Nanobody mutations against XapR

The target was the bacterial HTH-type transcriptional regulator XapR, possibly a single domain of it: MELRQLEHFVAAAEELHFTRAAKRMNIVQSGLSSSIGALERELHARLFVRSTRAVRLTREGEVLLGEARRILAAGAGRGAGDTAG

The starting nanobody, numbered sequentially like the target, was: QVQLQESGGGLVAAGGSLRLSCAASGNTSRIRITGWYRQAPGKERELVASIYSDGRTVYADSVKGRFTISRDNAKNTVYLAMASLKPEDTAVYYCAAFTYQPSSPGVRPSLLYAYWGQGTQVTVSS

All structures and effects described here came from computational prediction, not measurement.

1. The p.Tyr52Leu + p.Arg108Gly candidate's predicted affinity for the target decreased. Neither it nor the starting nanobody could be placed reliably on XapR, so no contacts explained the effect of these CDR2 and CDR3 mutations. The starting sequence remained the working design.

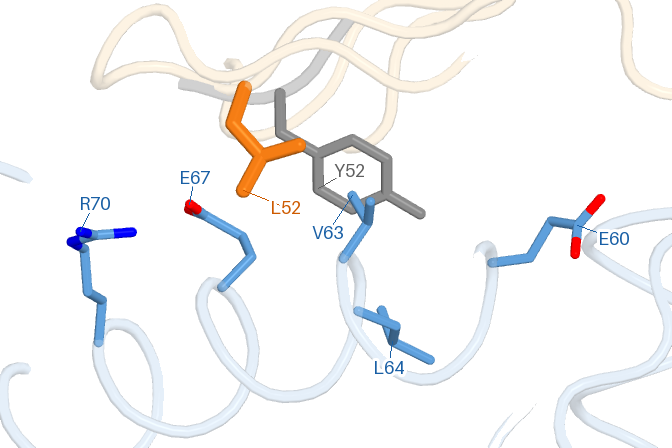
The p.Tyr52Leu site, with the old side chain in gray, the new one in orange, and target residues including Val63, Leu64 and Glu67 in blue. Each close-up shows one of several predicted models, with close polar atoms joined by dashes; the text goes by what most predictions agree on, which may be fewer bonds.

2. In the prediction, p.Tyr52Phe + p.Leu111Ser left the binder holding the target more tightly. A defined binding mode emerged, with Phe52 in CDR2 against the target's helical Val63, Leu64 and Glu67, and Ser111 in CDR3 against its Glu2. Losing the tyrosine hydroxyl may have suited that partly nonpolar patch, and serine may have suited an acidic neighbor, but their contributions were inseparable. Both were carried forward.

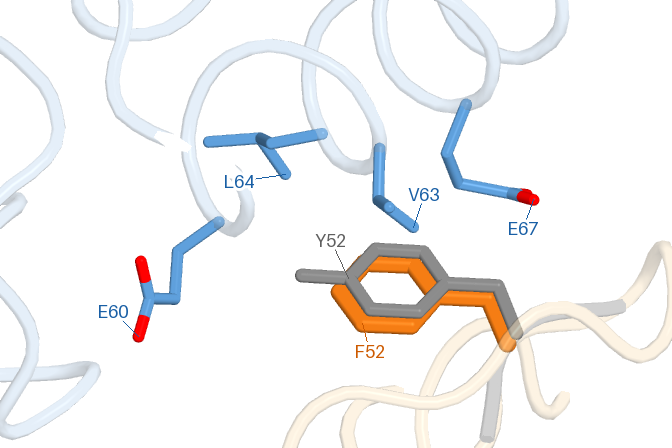
The p.Tyr52Phe site beside target Glu60, Val63, Leu64 and Glu67.

3. With p.Arg30Tyr + p.Ser110Lys included, the binder was expected to outbind the working design by a wide margin. Position 30 in CDR1 had no persistent target contact before or after, and Lys110 in CDR3 kept serine's main-chain hydrogen bond to target Leu3. The binder's Tyr100 newly rested on Leu3, suggesting that CDR3 had seated better, although the mutated residues' own contacts did not explain the gain. This became the working design.

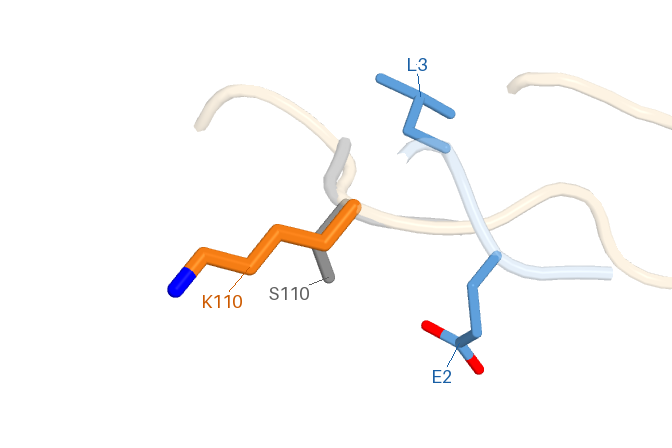
The p.Ser110Lys site beside target Glu2 and Leu3.

4. Computed affinity fell sharply for p.Arg56Ile + p.Leu112Ile + p.Ala114Asn, and the binding mode became uncertain. In CDR2, Arg56 had touched target Val63; in CDR3, Ala114 had only grazed Glu42. The binder's Leu112 had been more involved, lying against Met1 and Ile71 and hydrogen bonding to Met1, backbone to backbone. Isoleucine's branch near the main chain may have disturbed that arrangement, though any of the mutations could have been responsible. None was kept.

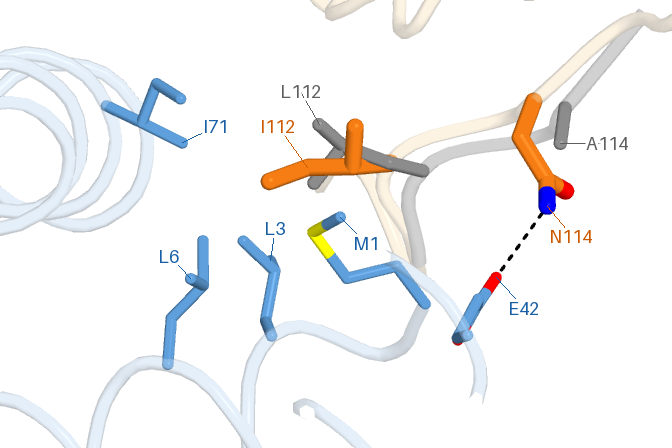
The p.Leu112Ile and p.Ala114Asn sites with target Met1, Leu3, Glu42 and Ile71.

5. The model suggested that p.Phe52Met + p.Arg56Met + p.Tyr100Leu tightened binding. Met52 kept the contacts with target Val63 and Glu67 but gave up Leu64, while Leu100 in CDR3 took over tyrosine's packing on Leu3 and Ile71. Met56 still touched Val63 without putting a positive charge beside target Arg59, plausibly relieving repulsion. Elsewhere, the binder's Ile33 replaced Arg32 in packing against Glu67, and Thr57 lost a backbone hydrogen bond to target Arg59. The mutations entered the working design together.

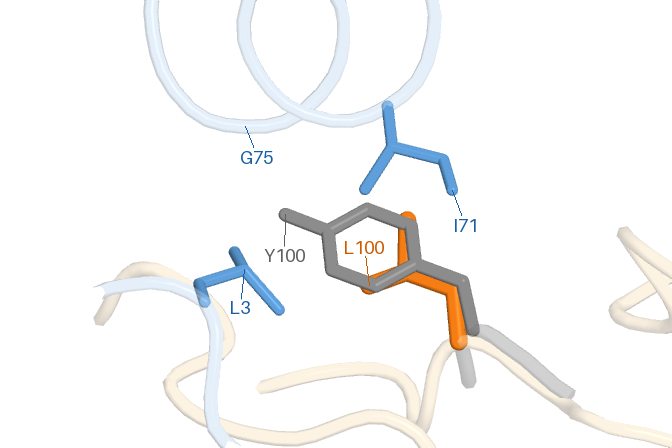
The p.Tyr100Leu site beside target Leu3, Ile71 and Gly75.

6. Carrying p.Met56Arg + p.Lys110Ser, the binder was predicted to fall far short of the working design. Both reversions preserved their local contacts, with target Val63 and the Leu3 backbone respectively. However, the binder's Arg32 again replaced Ile33 against Glu67, and framework Arg45 stopped packing on target His44. Restoring a positive charge near the target's Arg59 may have contributed, but that was not tested alone. Met56 and Lys110 stayed.

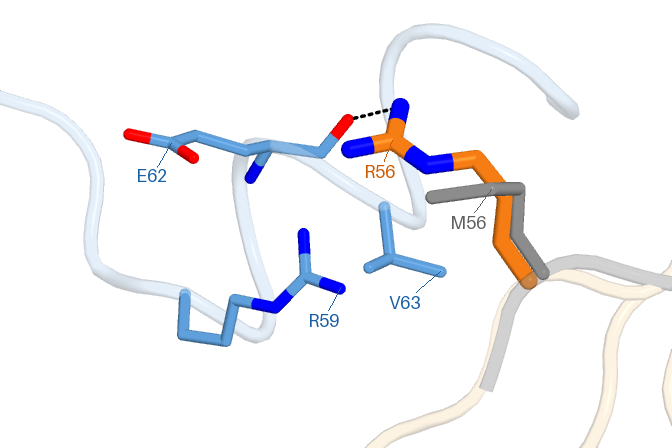
The p.Met56Arg site beside target Arg59, Glu62 and Val63.

7. The p.Met52Phe + p.Thr99Val candidate's modelled affinity dropped steeply, and it was discarded. Phe52 regained target Leu64 alongside Val63 and Glu67, but the binder's Ile33 lost Glu67. Neither threonine nor valine at CDR3 position 99 engaged the target consistently. An extra contact at the mutated site was thus no guarantee of a better interface.

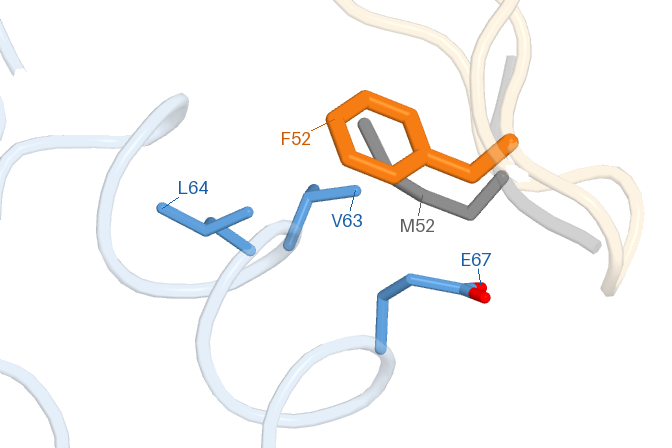
The p.Met52Phe site with target Val63, Leu64 and Glu67.

8. According to the model, p.Met52Phe + p.Lys110Ser left the binder holding the target much less tightly. Ser110 maintained the backbone bond to target Leu3, while Phe52 again reached Leu64 and the binder's Ile33 again lost Glu67. The recurrence suggested that flexible methionine accommodated Ile33 better than a rigid ring did, although the Ile33 contact had also vanished in candidate 6 with Met52 present. The working design was unchanged.

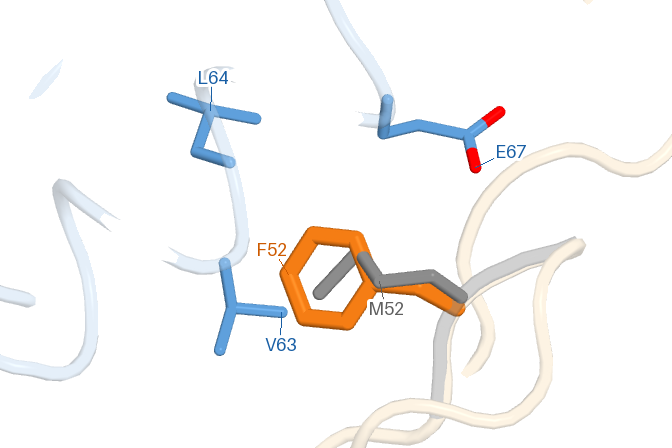
The p.Met52Phe site against target Val63, Leu64 and Glu67.

9. With p.Asp54Leu + p.Lys110Arg, the binder was expected to underperform the working design badly, and no dependable complex emerged. Asp54 in CDR2 had lain against target Arg70, though also near the like-charged Glu67. Leucine removed a charge complementary to Arg70, while arginine kept the charge at 110 but enlarged the group carrying it. Either might have been costly, and both were dropped.

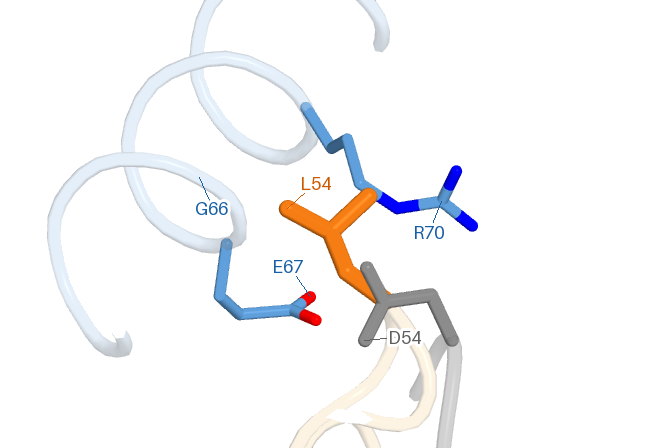
The p.Asp54Leu variant laid onto the earlier design's pose, near target Gly66, Glu67 and Arg70.

10. Predicted affinity decreased greatly for p.Leu100Met + p.Leu112Thr, which lacked a well-defined binding mode. Both binder leucines had packed on target Leu3 and Ile71, and Leu112 had also touched and hydrogen bonded to Met1. A smaller, polar threonine probably covered this hydrophobic patch poorly, while methionine changed the shape at 100. The leucines were retained.

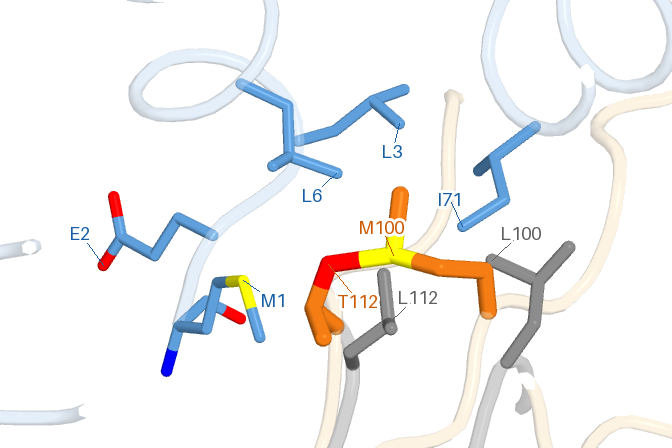
The p.Leu112Thr and p.Leu100Met sites with target Met1, Leu3, Leu6 and Ile71.

11. The p.Arg108Lys + p.Pro109Ser pair left the binder with much weaker computed binding and no reliable placement. In CDR3, Arg108 had rested on target Gly75, and Pro109 had just brushed Leu3 and Gly75. Such light contacts hardly explained the loss, though removing proline might have loosened the loop leading into Lys110. Neither mutation was adopted.

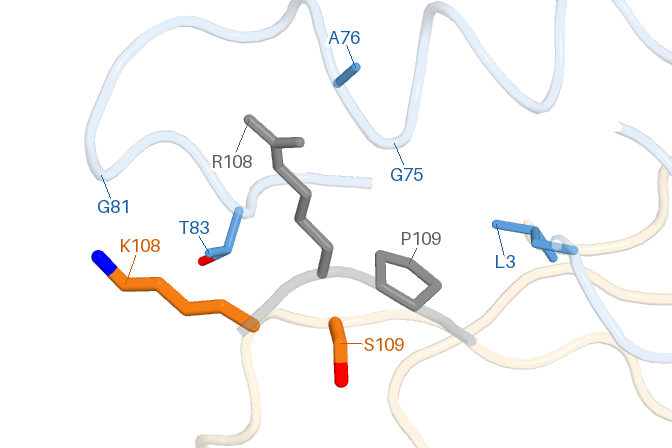
The p.Arg108Lys + p.Pro109Ser variant laid onto the earlier design's pose, near target Leu3, Gly75 and Ala76.

12. With p.Ile33Leu + p.Leu100Pro present, the binder was predicted to trail the working design by a long way, and its position on XapR was unresolved. Ile33 in CDR1 had packed on target Glu67, and Leu100 on Leu3 and Ile71. Proline has less reach and restricts the backbone, which may have upset CDR3, but the altered branching at 33 could also have mattered. The candidate was set aside.

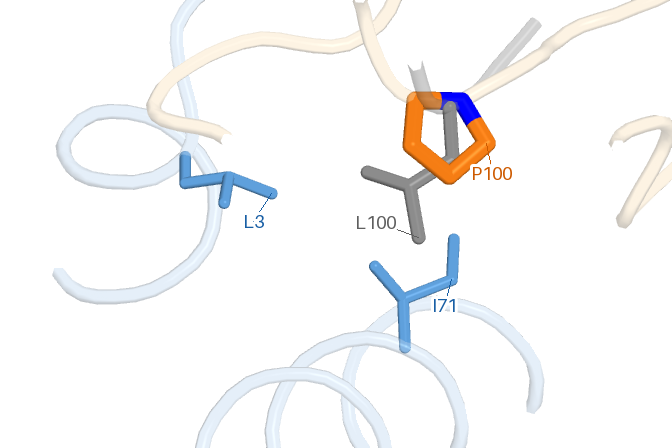
The p.Leu100Pro site beside target Leu3 and Ile71.

13. The p.Asp54Trp + p.Phe98Met + p.Leu100Ile candidate's expected affinity fell heavily, with no convincing complex. Phe98 in CDR3 had lain against target Met1, Glu42 and Leu43. The candidate removed that ring, the negative charge beside target Arg70 and the leucine shape facing Leu3 and Ile71 all at once, so the cause could not be assigned. None of this was carried forward.

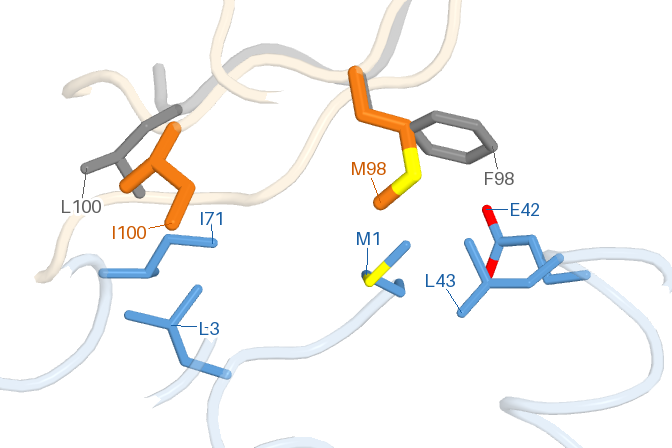
The p.Phe98Met and p.Leu100Ile sites, laid onto the earlier design's pose, near target Met1, Leu3, Glu42, Leu43 and Ile71.

14. In the prediction, p.Leu100Ala + p.Lys110Trp weakened binding severely and left the orientation uncertain. Alanine was probably too short to replace leucine against target Leu3 and Ile71. Tryptophan exchanged a flexible, charged side chain for a bulky ring at the residue whose backbone had bonded to Leu3. The working design stood.

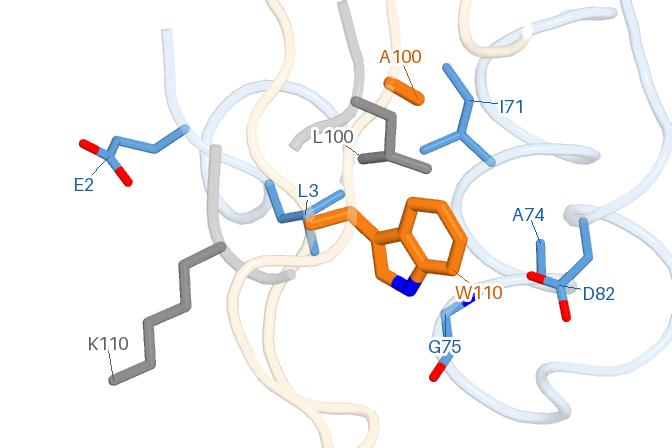
The p.Lys110Trp and p.Leu100Ala sites with target Glu2, Leu3 and Ile71.

15. With p.Tyr59Ser + p.Pro105Thr included, the binder was expected to outbind the working design. Position 59 in CDR2 only skimmed target Glu60 as either residue, and position 105 in CDR3 had no lasting contact either way. Framework Leu47, however, gained a main-chain hydrogen bond to target His44 and packing on Ala45. The benefit was presumably indirect, perhaps letting the framework settle against that target loop. Both mutations were kept.

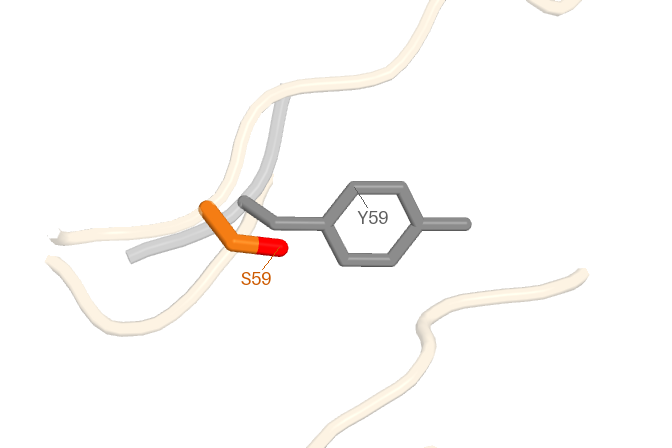
The p.Tyr59Ser site, with no target residue close enough to be drawn.

16. Modelled affinity decreased markedly for p.Asp54Trp + p.Lys110Phe, and the binding mode was no longer defined. In the working design, Asp54 now formed a salt bridge with target Arg70, which tryptophan could not replace. Phenylalanine put another ring at the residue that had bonded to the Leu3 backbone. Their separate costs were unknown, and both were rejected.

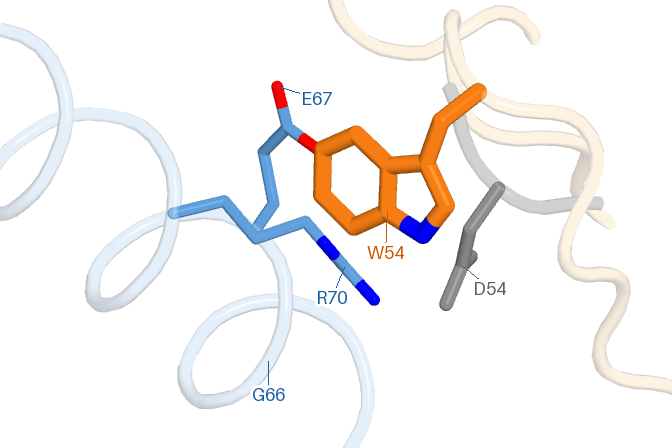
The p.Asp54Trp site beside target Gly66, Glu67 and Arg70.

Candidate 15 was the best design overall, with a confidently modelled interface and far stronger predicted binding than the start: QVQLQESGGGLVAAGGSLRLSCAASGNTSYIRITGWYRQAPGKERELVASIMSDGMTVSADSVKGRFTISRDNAKNTVYLAMASLKPEDTAVYYCAAFTLQPSSTGVRPKSLYAYWGQGTQVTVSS

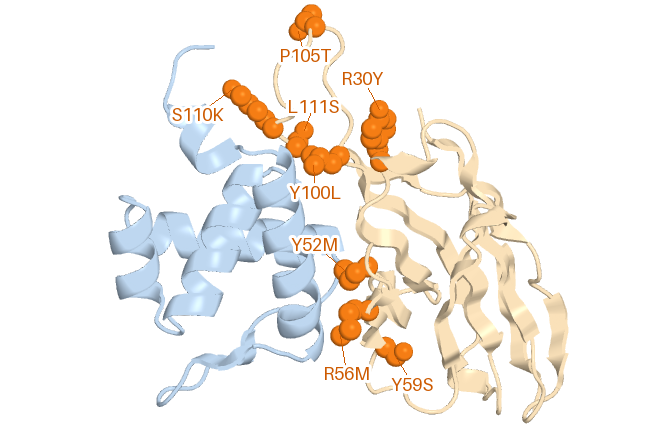
The final complex, with the target in pale blue, the binder in pale orange and side chains differing from the start as orange spheres.

At the target's N-terminus and nearby Ile71, the predictions favored hydrophobic CDR3 side chains combined with backbone pairing. Binder Phe98 covered Met1, Glu42 and Leu43, Leu100 met Leu3, and Leu112 lay against Met1 and Ile71. Lys110 and Leu112 supplied main-chain hydrogen bonds, with small, polar Ser111 against Glu2.

Along the target helix from Arg59 to Ile71, they favored uncharged Met52, Met56 and Val58 around Val63, Ile33 and hydrogen-bonding Ser53 at Glu67, and complementary charges, with binder Arg32 pairing with Glu67 and Asp54 with Arg70. Framework Tyr37, Arg45, Leu47 and Trp116 engaged the target's His44 loop.

The predictions argued against returning to phenylalanine at 52, placing arginine at 56 near target Arg59, making Asp54 hydrophobic, replacing Lys110, or reshaping Leu100, Leu112 and the Arg108–Pro109 segment. Since every candidate combined mutations, these preferences reflected combinations rather than isolated effects.